# Fitting a Minibinder to a Bacterial Phosphoribosyltransferase Domain

A lysine projects from the middle of a helix on the target, a bacterial phosphoribosyltransferase domain-containing protein. It offers a binder both a positively charged tip and a hydrocarbon stem to lie against.

Target sequence: MIKFADRKEAGQKLAERLTKYKKESPLVLAIPRGGVVVATEVAKKLGCLLDVIITRKLGAPGNPELAIGATTSKGGLVIDRELIDKLEITQNYLHTEHLKQLAEARRREKLYTKGKSPDITGKVVILVDDGIATGSTIEAAIRAVQEGLPDKTIVAVPVAPVETADRLRSLVDNLVVLSTPEPFWAIGEFYDSFPQVPDEEVIKILNEINKSK

Starting binder, 68 residues: SEDQWLSNPTEDEFMALVVEHIAYLRERLAAGKDGQQGIKDIAFFYRILAEIDPDYAAKAEEWRRRAQ

The binder's first two helices meet the target from N92 to K110, a stretch that includes this lysine, K100. Each round mutates the parent, the best design so far. All structures are computed, and every verdict on binding comes from a predicted score for the interface rather than a measurement.

## Round 1: Position 41

Mutating D to H at position 41, in helix 2, weakens predicted binding. The parent's aspartate rests on target T96 and forms a salt bridge with K100, whereas the variant cannot be placed reliably. Histidine is mostly neutral, so the missing charge is a likely cause. D41 stays.

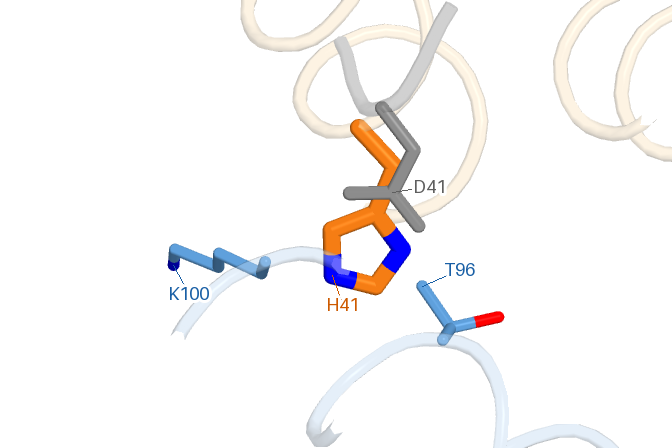
D to H at position 41 near T96 and K100, with the old side chain gray, the new one orange and target residues blue. The close-ups each come from a single predicted structure, whose polar contacts are dashed; the text counts only contacts that most of the models share.

## Round 2: Position 24

With Y to W at position 24, in helix 1, the design is expected to be a stronger binder and becomes the parent. Tryptophan gives up tyrosine's hydrogen bond to target N92 but still lies against that residue, while binder R28 loses contact with it. The broader ring may pack well enough to outweigh these losses.

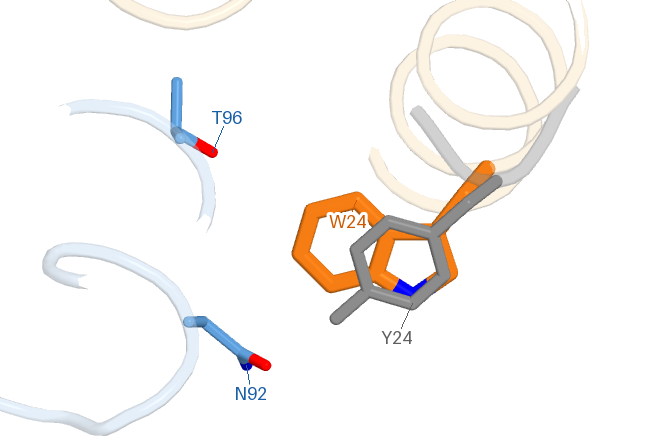
Y to W at position 24, with target N92 and T96.

## Round 3: Position 45

The mutation F to V at position 45, in helix 2, is far inferior by the score and is dropped. Phenylalanine covers target T96, L99 and K100, and with valine no dependable binding arrangement emerges. The short, branched side chain probably cannot span this patch.

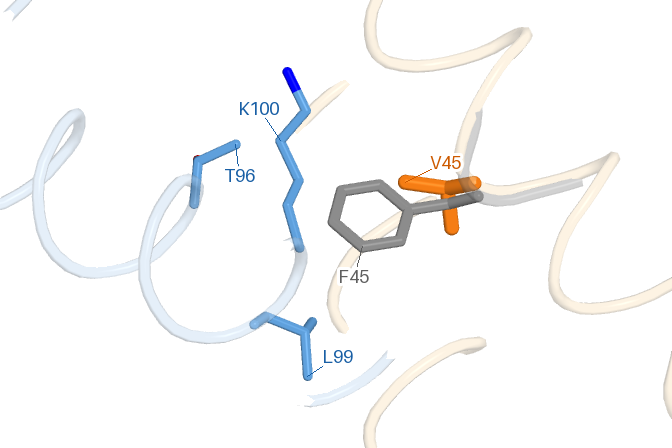
F to V at position 45, with the variant overlaid on the parent's pose beside target T96, L99 and K100.

## Round 4: Position 9

Changing P to L at position 9, in the opening loop, leaves predicted binding about the same. Either residue hydrogen-bonds to target R106 through its backbone, which may explain the tolerance. Binder N8 loses contact with target K74 at little apparent cost. The parent is retained.

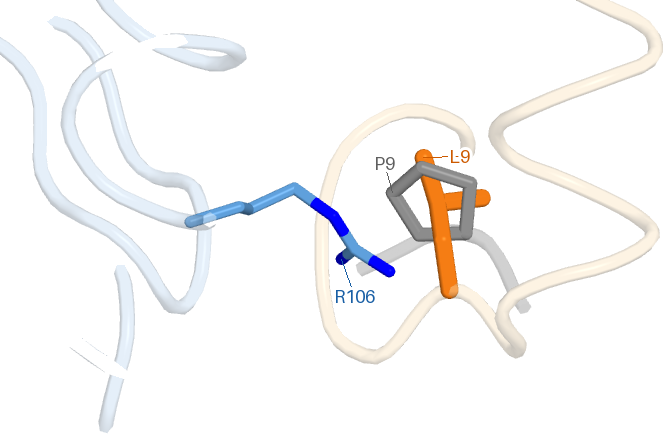
P to L at position 9, with target R106.

## Round 5: Positions 6 and 41

Together, L to M at position 6 and D to W at position 41 make predicted binding much weaker. In the loop, methionine newly reaches target H98 and L99, while binder W5 leaves H98. W41 lies on target Y93 and T96 but forfeits the K100 salt bridge. That loss fits round 1, although the two mutations cannot be separated here. Both are discarded.

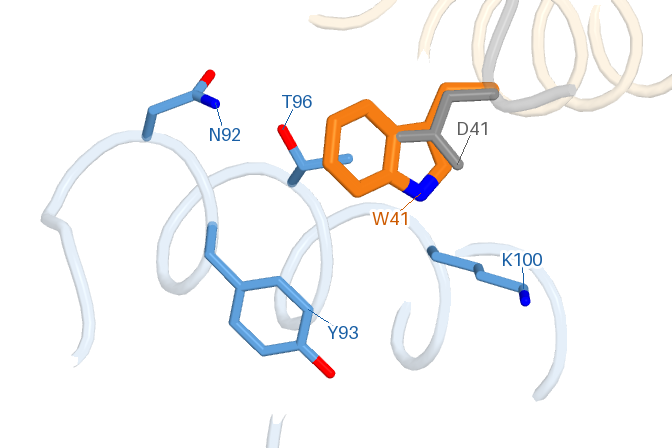
D to W at position 41, with target N92, Y93, T96 and K100.

## Round 6: Position 14

The variant with F to I at position 14, in helix 1, is expected to be a much weaker binder. Phenylalanine spans target L102, A103 and R106, but isoleucine reaches only R106. Binder H21 also loses target H95, and binder F44 loses A103, suggesting that the ring helps seat both helices. F14 stays.

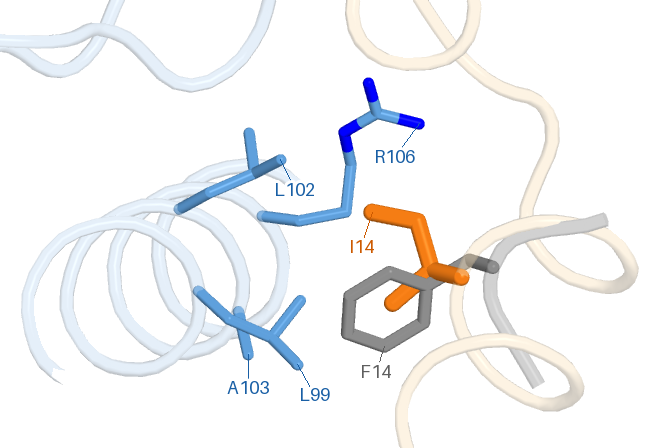
F to I at position 14, with target L99, L102, A103 and R106.

## Round 7: Position 5

By the score, W to N at position 5 is roughly level with the parent, which is kept. The loop tryptophan lies across target H95, H98 and L99, whereas asparagine only grazes E147. Despite its bulk, this tryptophan seems to contribute little.

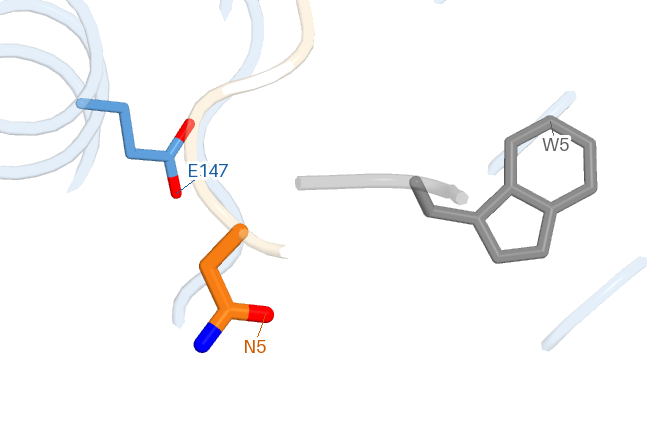
W to N at position 5 near target E147, with the parent overlaid on the new pose.

## Round 8: Position 1

Predicted binding is stronger after S to P at position 1, the tip of the opening loop, and the mutation is carried forward. Neither residue touches the target consistently, so the contacts do not explain the gain.

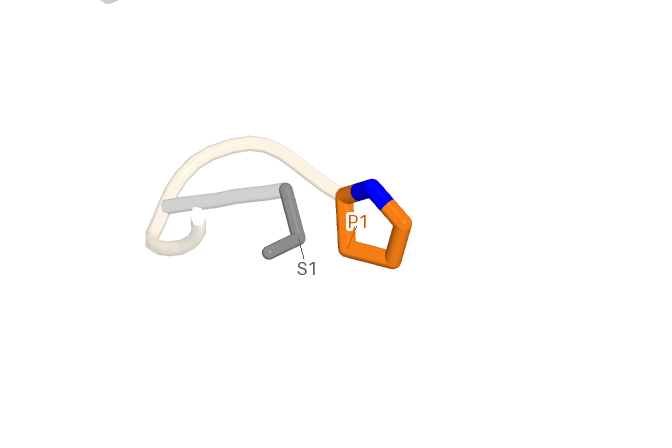
S to P at position 1, with no target residue near enough to draw.

## Round 9: Position 44

The mutation F to Y at position 44, in helix 2, is inferior by the score. Phenylalanine sits against target K100, A103 and E104. Tyrosine keeps only K100, adding a hydrogen bond to its backbone. Accommodating the hydroxyl may cost more in packing than the bond returns, and F44 stays.

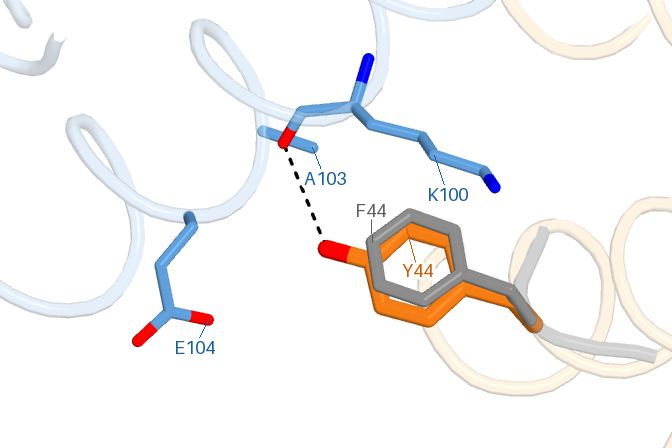
F to Y at position 44, with target K100, A103 and E104.

## Round 10: Positions 2 and 11

Combining E to F at position 2 with E to L at position 11 weakens predicted binding. Loop position 2, previously without a steady partner, now meets target L77, L94, H95 and H98. In helix 1, leucine gives up the salt bridge to target K110 and merely brushes R106, while binder I48 and E51 stop packing against R107. The lost charge pair may outweigh the new contacts, but neither mutation is tested alone. Neither is kept.

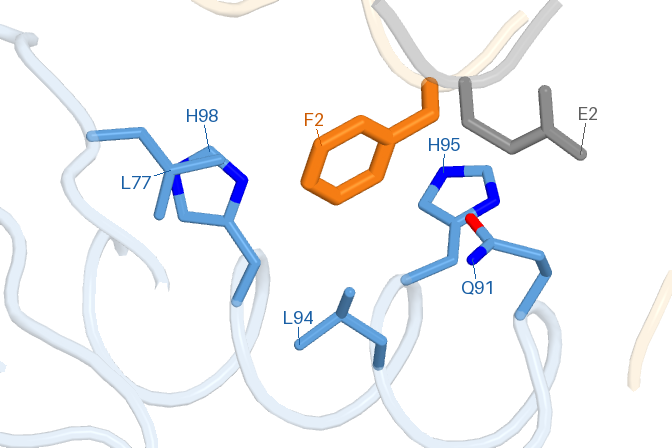
E to F at position 2, with target L77, Q91, L94, H95 and H98.

## Round 11: Positions 48 and 59

The pair I to V at position 48 and K to D at position 59 is superior by the score, and both enter the parent. In helix 2, the smaller valine keeps target A103 but loses R107. Binder D41 gains packing against K100, while F44 loses it at A103 and E51 at R107. Position 59, in helix 3, has no steady target contact before or after, though added negative charge might suit this basic site. Either mutation could be responsible.

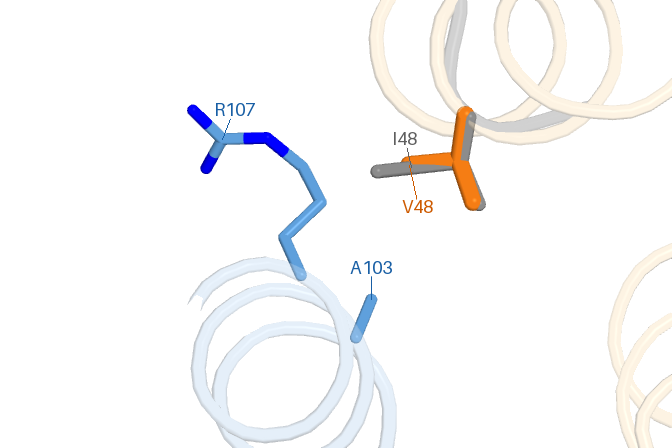
I to V at position 48, with target A103 and R107.

## Round 12: Position 44

With F to W at position 44, predicted binding is much weaker, and the parent stands. Tryptophan retains target K100 and E104 and adds A103, so the contacts alone do not account for the drop. Taken with round 9, the result suggests that rings bulkier or more polar than phenylalanine fit poorly here.

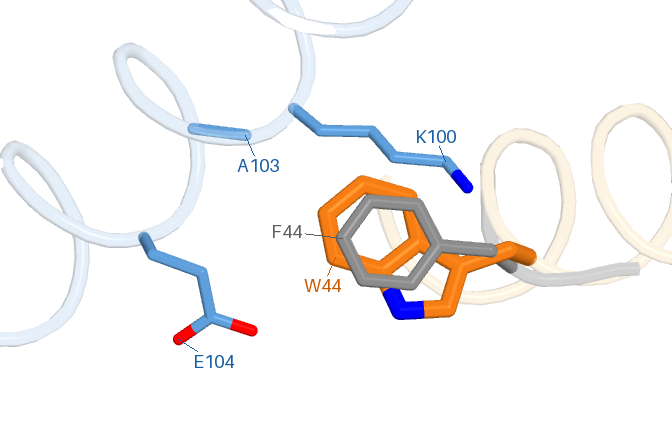
F to W at position 44, with target K100, A103 and E104.

## Round 13: Position 17

The variant with L to T at position 17, in helix 1, is expected to bind about as well as the parent and is not adopted. Threonine settles against target L99, which leucine only skims. Binder W5 gains target L77 and L94, and binder L6 gains L102. Again, loop packing appears to count for little.

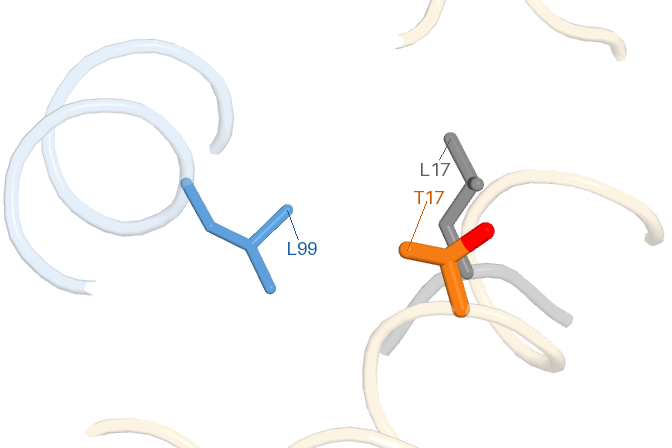
L to T at position 17, with target L99.

## Round 14: Positions 21 and 45

Pairing H to N at position 21 with F to E at position 45 is far inferior by the score, and both are rejected. In the parent, H21 of helix 1 rests on target H95, T96 and L99 and hydrogen-bonds to T96, while F45 covers T96, L99 and K100. The variant has no trustworthy placement. Round 3 suggests that losing F45 could suffice, leaving the histidine's share unknown.

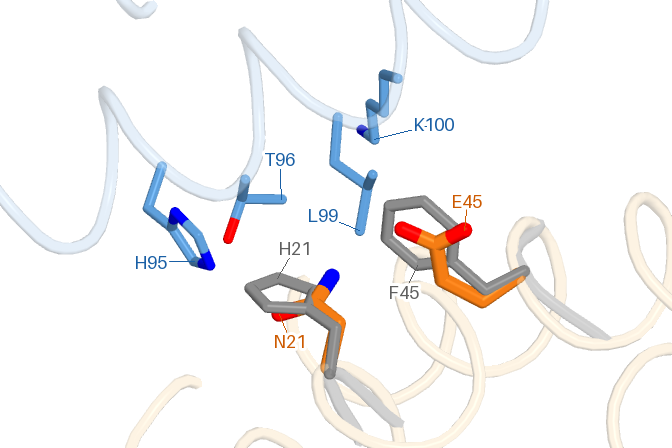
H to N at position 21 and F to E at position 45, overlaid on the parent's pose beside target H95, T96, L99 and K100.

## Round 15: Position 41

Mutating D to R at position 41 makes predicted binding much weaker. Arginine still touches target T96 but loses both the packing and the salt bridge with K100, whose charge probably repels it. Every replacement tried here removes the negative charge, and D41 is retained.

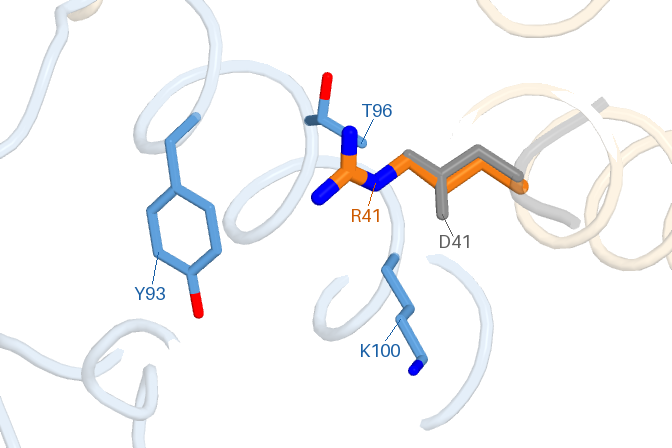
D to R at position 41, with target Y93, T96 and K100.

## What the target asks of a binder

The best design comes from round 11 and is expected to be a much stronger binder than the start. It carries S to P at position 1, Y to W at position 24, I to V at position 48 and K to D at position 59.

Final sequence: PEDQWLSNPTEDEFMALVVEHIAWLRERLAAGKDGQQGIKDIAFFYRVLAEIDPDYAADAEEWRRRAQ

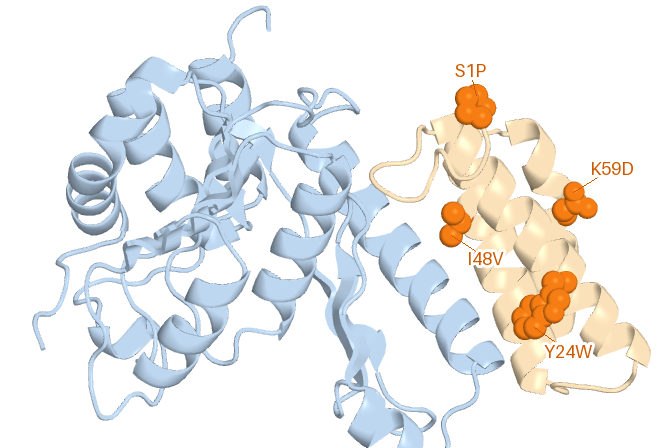
The final complex, with the target pale blue, the binder pale orange and side chains that differ from the start as orange spheres.

The predictions favor phenylalanine at binder positions 14, 44 and 45, covering the target helix from T96 to R106, and aspartate at 41 to pair with K100. They prefer tryptophan to tyrosine at 24, against target N92. The best design also has H21 hydrogen-bonded to target T96, V48 on A103, and E11 and E51 paired with K110 and R107, though no round isolates these binder residues.

The predictions argue against removing the charge at 41, replacing the rings at 14 and 45 with smaller side chains, and enlarging the ring at 44. Extra packing from the opening loop shows no clear predicted benefit.